# Replacing residues in a minibinder for a DUF7041 protein

The target is a DUF7041 domain-containing protein from Araneoidea.

Target sequence: MTEISAVRIPPYNFGDPHLWFAMCDRTFGLGVPKAVTDSVTKFNYIVSNLPPEAAAIVRDVIINPDTVDPYTQIKTQLIQRSGESSQQELRKLLSGEELGDRKPSELLRIMNRRAASHNVPKELMLELFLQQLPTSVQTILASITPITVEKAAEVADRILEVNPTTAPLSTHAISSSSEDRILQEIQRLNKRIDELQLQRNRGEVRTRSRSRKRSFSRPREEGVCWYHQQFQDKARKCSPLCTYSKNGSSGK

Starting binder sequence: NFEVEIEMEIKGDNGKTIRIRLNGILNEEQLRYLFIVLLVLIEDVIKAADEDDEITINITIKIKNEDGDEREIKIEIYIKNGEILVVVIEVQ

Co-folded model of the target and the binder:
């Protein structure tokens, strides 16, 4: 009753600076013992409550304020500059940023920066991003359901790092069936998964005796598939590349 | 060219299932890209898995070549106790 709390400025609203200032004006009207009406006092409340990103927009006003009405000045300038800067960035985003020599993930970072003050739908961001990729990559990524733009960028980075002309699917080989090419890709996949397993196990290197492993962990190294390592003669499935044999004949 | 249909199903021990699909007609270069996509998605699951997680990844790849020959490939990956147990491909 005798003392009510000091004026509390609401958190800055990046999406709607107009609304934020309207709320600040209402808050100033609630001041005790009387409403905050002095322009310099209002200005000081604003400056002390601006996050760094917003303060940067009106840095010049903060450092060298109008001597008569600094509150109206900072209010007007912050609203105007936020709208102009925000709208310009949106126009750049929609017009398309070319990939150039950048990684797809670097392009996405630029696009996210330009969309920062807008609620750009994730589906639109994905479409805008894919449009900047090589057509063959765009076709693949557009066919995946569901995919986020972040995952699309990660995949695109890896696709573009791989030199397709140096892939093991060489056209110089004697004509192979399409089944042989698929098996080669599966072998490459298995090799990479084995490498990931090794990376996860690096912190477990021990100077102990030879066979301290208590669980199955290396099914593919010996040419025998996981099914035959686990189930031996009872395996109901087999890899096409499996070398398992009961008596010197392959399982296939 | 290849007509390809892929479904990737990721099941966790919490009962949630994530499905990812791809359908399209791909040339040989894009077939390589397809496996890069699969690898990235598998890596994400492996990296996100905690030691207490049990995760199953089921991948079905249906491929039809220009001659009309059809193949179906199934890949199963099981992750338990920090170990990756890759299950072999069935080709029909």
């Amino acid at each position: 009753m005798t003392e009510i709390s000091a004026v509390r400025i609401p958190p800055y609203n990046f999406g709607d600076p107009h609304l934020w200032f309207a709320m600040c004006d209402r808050t100033f009207g609630l001041g005790v013992p009387k409403a905050v009406t002095d322009s310099v006092t209002k200005f000081n409340y604003i400056v002390s409550n601006l996050p760094p990103e917003a303060a940067a927009i009106v840095r010049d006003v903060i450092i060298n304020p109008d001597t008569v009405d600094p509150y109206t000045q900072i209010k007007t300038q912050l609203i105007q500059r936020s709208g102009e800067s925000s709208q310009q960035e949106l126009r750049k985003l929609l017009s398309g940023e070319e990939l150039g020599d950048r990684k797809p993930s670097e392009l996405l970072r630029i696009m996210n920066r330009r969309a920062a003050s807008h609620n750009v739908p994730k589906e639109l961001m994905l479409e805008l991003f894919l449009q900047q990729l090589p057509t063959s990559v765009q076709t693949i990524l557009a066919s995946i359901t569901p995919i986020t733009v972040e995952k699309a960028a990660e995949v695109a980075d890896r696709i573009l790092e791989v030199n397709p002309t140096t892939a093991p699917l060489s056209t110089h080989a004697i004509s192979s069936s399409s089944e042989d090419r698929i098996l080669q890709e599966i072998q490459r996949l298995n090799k990479r998964i084995d490498e990931l397993q090794l990376q996860r196990n690096r912190g477990e290197v021990r100077t102990r005796s030879r066979s301290r492993k208590r669980s199955f962990s290396r099914p593919r190294e010996e040419g025998v598939c996981w099914y035959h390592q686990q189930f031996q003669d009872k395996a109901r499935k087999c890899s096409p590349l499996c070398t398992y044999s009961k008596n010197g004949s392959s399982g296939k | 060219n290849f007509e390809v249909e892929i479904e990737m199903e990721i099941k966790g021990d919490n009962g949630k299932t994530i499905r990812i699909r791809l359908n399209g007609i791909l040339n040989e270069e894009q077939l390589r890209y397809l496996f890069i996509v699969l690898l990235v998605l598998i890596e994400d699951v492996i990296k996100a898995a905690d030691e207490d997680d049990e995760i199953t990844i089921n991948i079905t790849i249906k491929i039809k070549n220009e001659d009309g020959d059809e193949r179906e490939i199934k890949i199963e990956i099981y992750i338990k106790n920090g170990e990756i147990l890759v299950v072999v491909i069935e080709v029909q």

All structures and outcomes here come from computed predictions, not from measurements.

## 1. R21->F + V40->A

Binder R21 makes a backbone-to-backbone hydrogen bond with target T145, while V40, on the binder's helix, rests against target E154, V155 and R158. Under these replacements, predicted binding is far worse, so the starting sequence remains the working design.

No reliable placement emerges for the mutant. Alanine may leave a gap where valine sat, but its effect cannot be separated from that of R21->F.

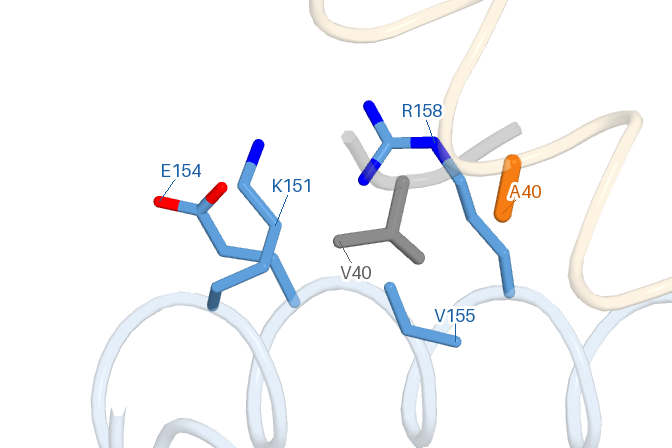
V40->A, with the old side chain in gray, the new one in orange, and target K151, E154, V155 and R158 in blue. Throughout, dashed lines are the polar contacts of just the one model drawn; only those that persist from model to model count as bonds in the text.

## 2. R21->K + F35->Y

Binder R21 bonds to the backbone of target T145, and the helix residue F35 lies against target E185 and I186. The binder with both replacements is predicted to be comparable to the working design, which stays.

K21 keeps the hydrogen bond, which needs no side-chain atoms. In a shifted pose, Y35 touches target E185 and R188. Keeping an aromatic ring may be what makes tyrosine tolerable.

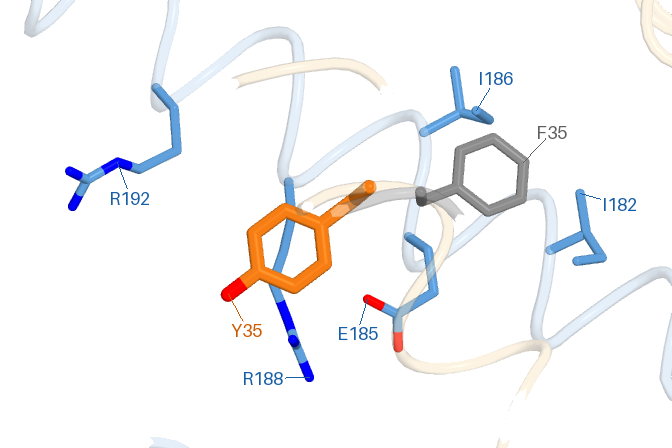
F35->Y beside target I182, E185, I186, R188 and R192.

## 3. F35->M + E90->D

Binder F35 contacts target E185 and I186, whereas E90, on the fifth strand, has no consistent partner. Once these replacements are made, the modelled interaction is undermined, and neither is kept.

The mutant's position is too uncertain to give contacts. Loss of the ring is a plausible cause, though E90->D could contribute.

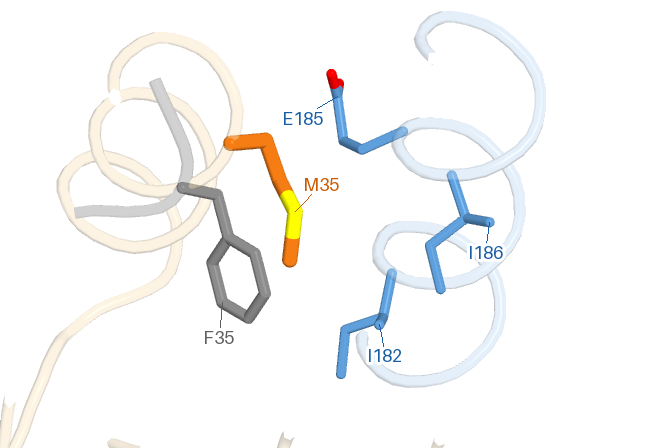
F35->M with target I182, E185 and I186.

## 4. F2->Y + L41->Y

On the binder's first strand, F2 touches target S178, and on its helix, L41 touches target K151. Given both tyrosines, the binder is expected to bind better, and it becomes the working design.

Y2 only grazes S178, while Y41 stays against K151. As the pose shifts, binder N23 gains a backbone-to-backbone hydrogen bond with target S143, and binder I42 leaves target L189. A ring may suit the long hydrocarbon stem of K151, but neither replacement is tested alone.

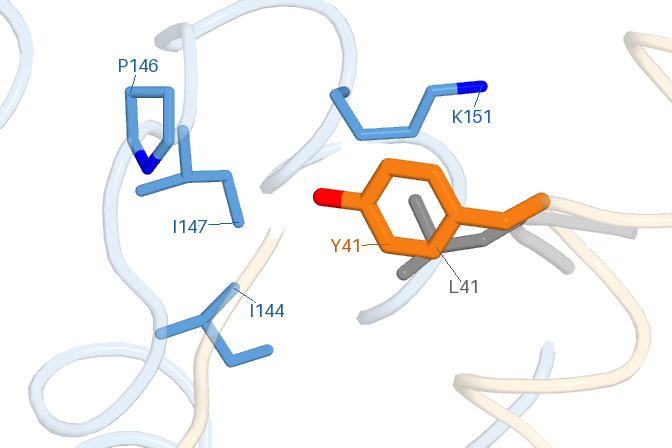
L41->Y near target I144, P146, I147 and K151.

## 5. E28->D

Early in the binder's helix, E28 pairs with target R181 in the starting model but has no stable contact in the working design. Swapped in, E28->D boosts predicted binding and is carried forward.

The binder repositions, and D28 forms a backbone hydrogen bond with R181. Aspartate often sits well near the start of a helix, so the benefit may come from local geometry.

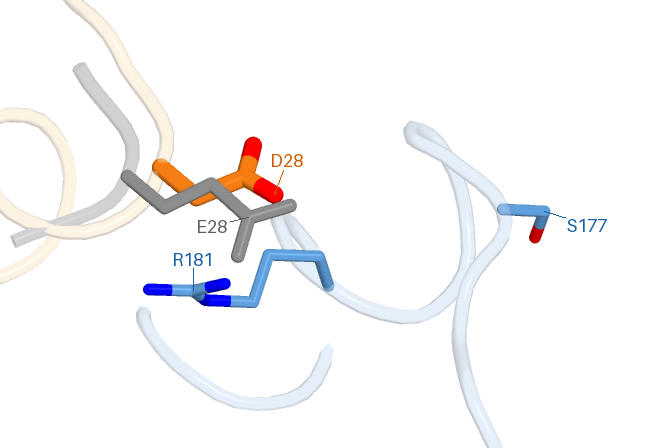
E28->D with target S177 and R181.

## 6. F35->M

Consider F35->M alone, at a binder position that now meets target E185, I186 and L189. Relative to the working design, computed affinity is sharply lowered, and the mutant is dropped.

There is no trustworthy model of the complex, but this time the replacement is isolated. Given that tyrosine is tolerated in mutant 2, the site seems to prefer a flat ring to a flexible hydrophobic chain.

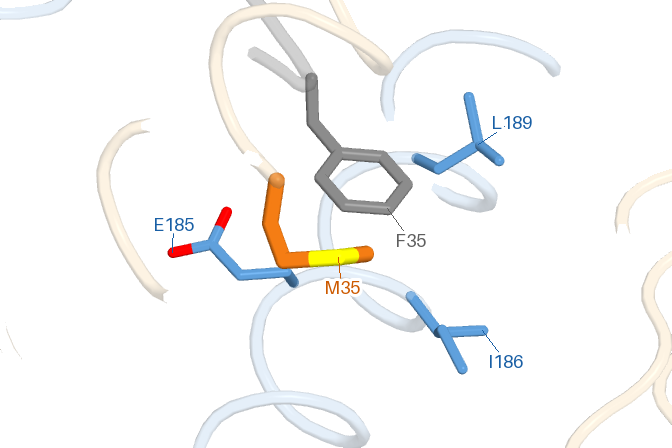
F35->M alongside target E185, I186 and L189.

## 7. Y41->K + E43->D

Binder Y41 leans on target K151, while E43 forms salt bridges with target R158 and R192 and touches L196. Under this pair, predicted binding is far worse, and the working design stands.

The new contacts are unresolved. Lysine could repel K151, and the shorter aspartate might not reach both arginines. Either could account for the loss.

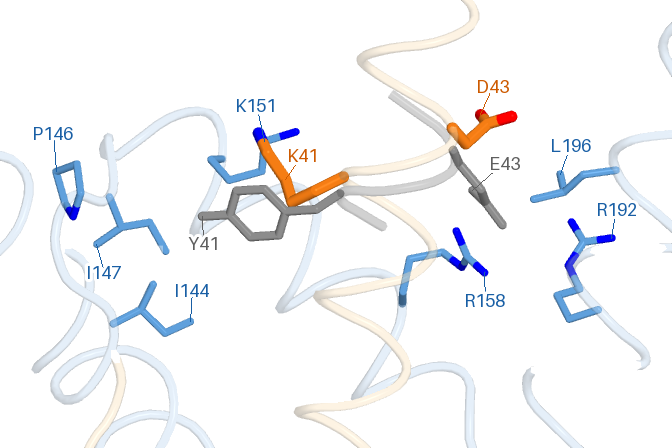
Y41->K + E43->D laid onto the earlier pose, with target residues including K151, R158, R192 and L196.

## 8. D44->F + N81->K

Binder D44 makes a salt bridge with target K151, close to the similarly charged target E154. The binder's loop residue N81 has no regular contact. The mutant is predicted to be a much weaker hit than the working design and is set aside.

It has no dependable docking position. Losing the salt bridge may cost more than easing the repulsion gains, although the loop replacement clouds that reading.

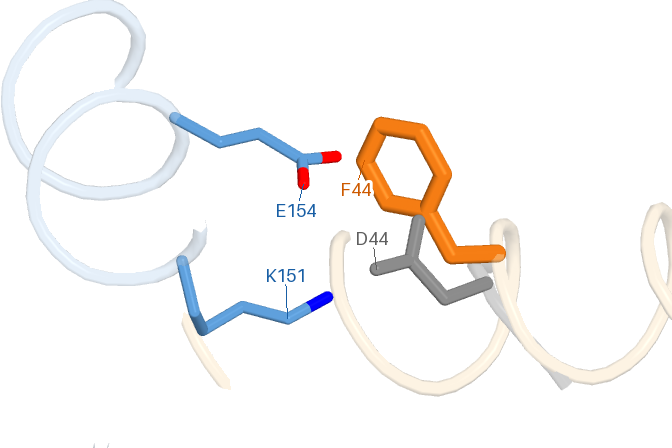
D44->F overlaid on the earlier pose, near target K151 and E154.

## 9. Y33->F + N81->E

Binder Y33 sits against a hydrophobic patch formed by target V137, I140 and I159, while N81 has no lasting partner. Once both are replaced, the modelled interaction is badly undermined, so neither replacement stays.

The prediction cannot place this mutant with confidence. Phenylalanine ought to suit that patch, so the old contacts do not explain the result. The missing hydroxyl or the new loop charge may matter.

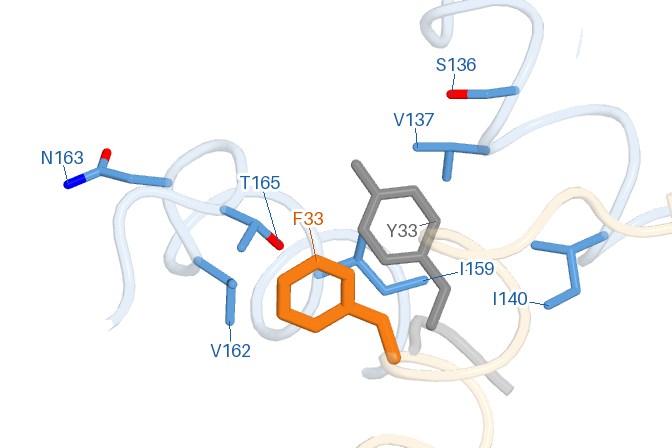
Y33->F laid onto the earlier pose, among target residues including S136, V137, I140 and I159.

## 10. R19->Q + E43->H

On the binder's second strand, R19 brushes target T145 and P146. Binder E43 bridges target R158 and R192. Given these replacements, the binder is expected to bind far worse, and the working design is unchanged.

No clear binding arrangement appears. Histidine lacks glutamate's negative charge and would probably forfeit the salt bridges. This agrees with mutant 7, though both include a second replacement.

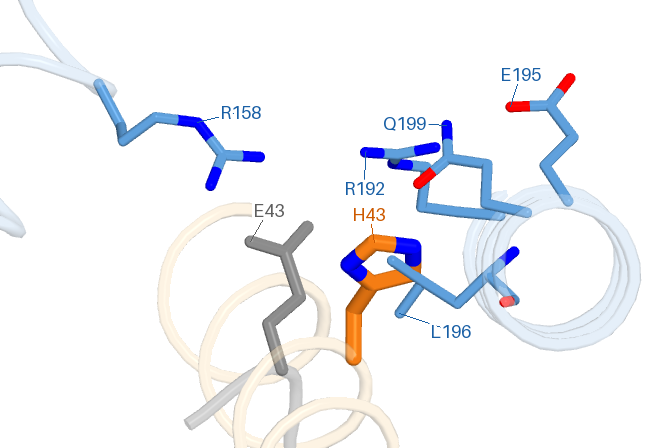
E43->H overlaid on the earlier pose, with target R158, R192, E195, L196 and Q199.

## 11. I36->Q + G82->D

Binder I36 nestles against target R158, I159 and V162, and the loop residue G82 has a backbone hydrogen bond with target R200. Swapped into the working design, the pair severely impairs predicted binding and is discarded.

The resulting pose is uncertain. Glutamine may be too polar for this largely hydrophobic spot, or the loop may need glycine's flexibility.

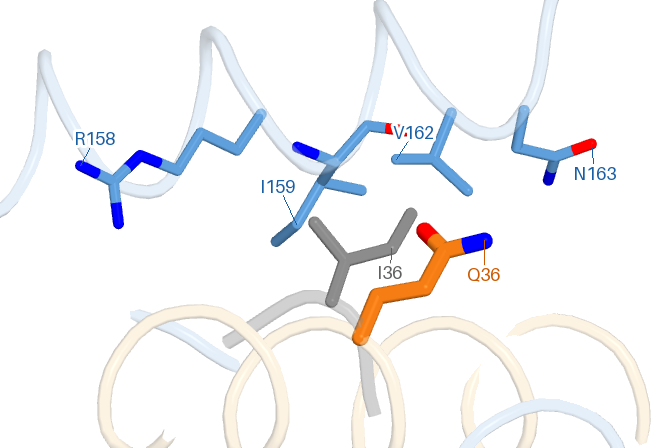
I36->Q with target R158, I159, V162 and N163.

## 12. R32->E + I36->M

Consider two replacements on the binder's helix. R32 touches target V162 and E185 near the positive R188, and I36 contacts target R158, I159 and V162. Relative to the working design, computed affinity is greatly lowered, and the pair is not kept.

In the shifted pose, E32 gains salt bridges with target R181 and R188 but lies near the negative E185. M36 keeps I159 and V162 but loses R158, and binder N23 loses a hydrogen bond to target S143. Repulsion or poorer packing may outweigh the new salt bridges.

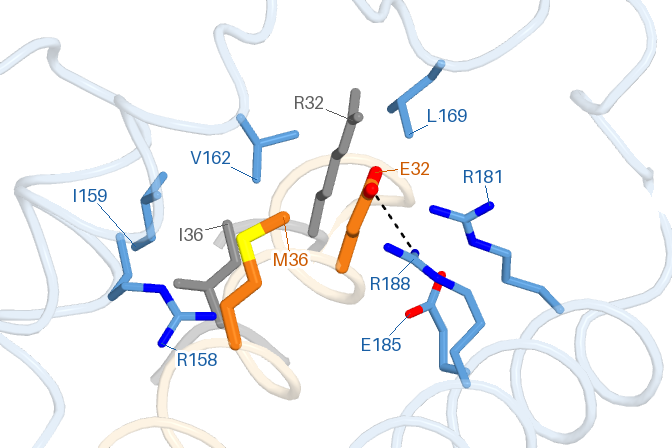
R32->E + I36->M among target residues including R158, V162, R181, E185 and R188.

## 13. L39->E + E83->D

Binder L39 rests on target L189 and R192, while E83, on the fifth strand, only skims target Q197. Under these replacements, predicted binding is better, and the mutant becomes the working design.

Both new residues keep the old partners. The pose adjusts so that binder L31, Y33 and I42 gain contacts with target R181, S136 and L189, respectively, although binder N23 loses a hydrogen bond to target S143. Glutamate may suit the positive surroundings while its stem preserves packing, but no new salt bridge appears, and E83->D may share the credit.

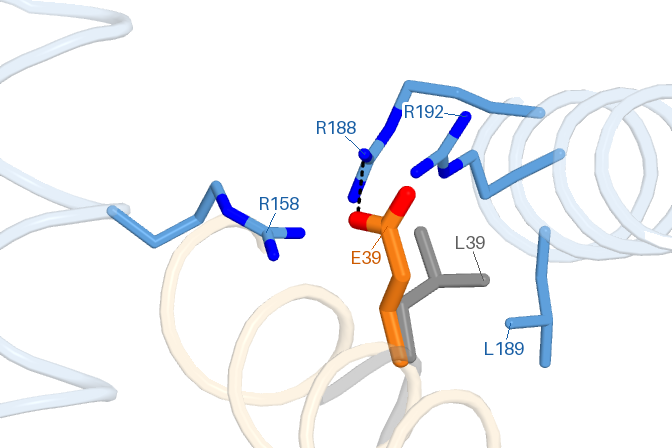
L39->E, with the old binder laid onto the new pose, beside target R158, R188, L189 and R192.

## 14. K16->Q + D53->N

Neither K16, on the binder's second strand, nor D53, in a loop, holds a contact with the target. The binder with both replacements is predicted to be about as strong a hit as the working design, which is retained.

The new residues also stay off the interface. Elsewhere, binder R71 gains a salt bridge with target E179, while packing against target I193 thins. Such gains and losses may roughly cancel.

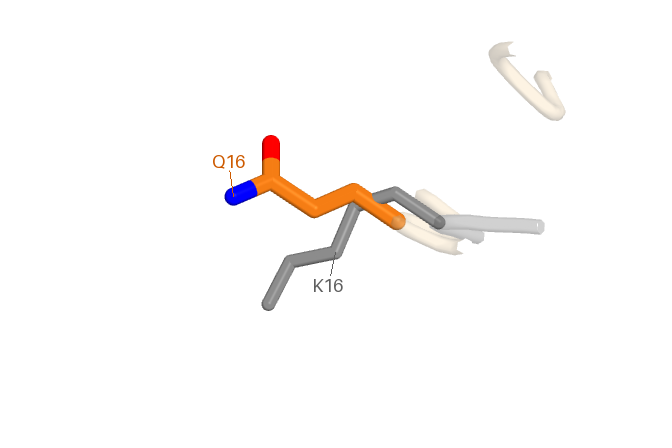
K16->Q, with the old binder laid onto the new pose and no target residue near enough to draw.

## 15. G12->S + K47->R

On the binder's first strand, G12 has no stable partner, and on its helix, K47 lies near the likewise positive target R192. Once both are replaced, the modelled interaction is essentially preserved, and the working design stays.

S12 finds no steady contact either, and a shift in pose takes binder I84 off target I193. R47 keeps a positive charge near R192, which may be why little changes.

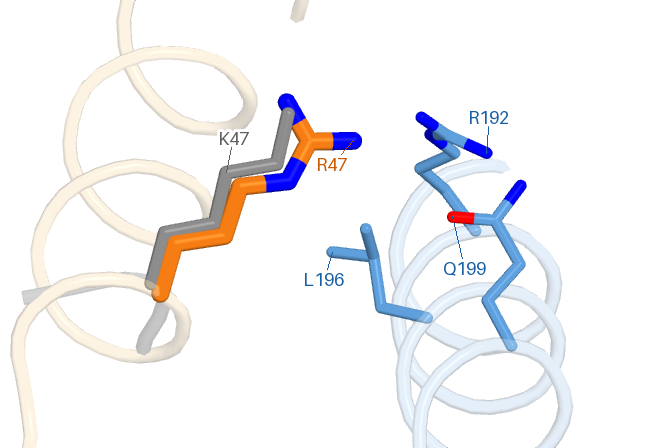
K47->R, with the old binder laid onto the new pose, near target R192, L196 and Q199.

## The final design

The best design is mutant 13, which carries F2->Y + E28->D + L39->E + L41->Y + E83->D. Its predicted binding is far better than that of the starting binder, and its interface is modelled with confidence.

Final binder sequence: NYEVEIEMEIKGDNGKTIRIRLNGILNDEQLRYLFIVLEVYIEDVIKAADEDDEITINITIKIKNEDGDEREIKIEIYIKNGDILVVVIEVQ

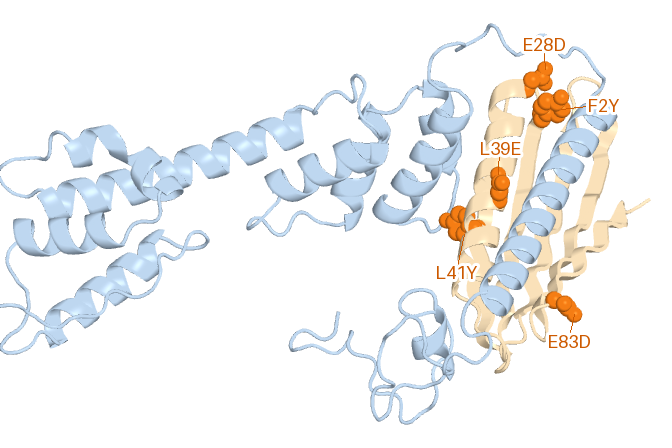
The final complex, with the target in pale blue, the binder in pale orange, and side chains that differ from the start as orange spheres.

## What this target wants

The predictions favor a binder helix with a largely hydrophobic face. Binder Y33, I36, V37 and V40 cover the target surface around I140, V155 and I159, while F35 and I42 meet the target helix bearing I186, L189 and I193. The clearest side-chain preference on this face is for an aromatic ring at position 35.

Around that face, the models favor acidic residues near the target's positive ones: binder E43 with target R158 and R192, D44 with K151, E39 beside R192, and D28 beside R181. Only aspartate at 28 is shown to help on its own. Tyrosine at binder position 41, against target K151, is part of a favorable pair. Backbone hydrogen bonds to target T145, Q197 and R200 add further support.

The predictions argue against methionine at binder position 35. More tentatively, because these replacements come in pairs, they argue against shrinking V40, shortening or neutralizing E43, placing lysine at 41, reversing the charge of R32, or replacing Y33, I36 or D44. They favor keeping the helix's packing and existing charge pairs intact, since extra salt bridges do not guarantee better predicted binding.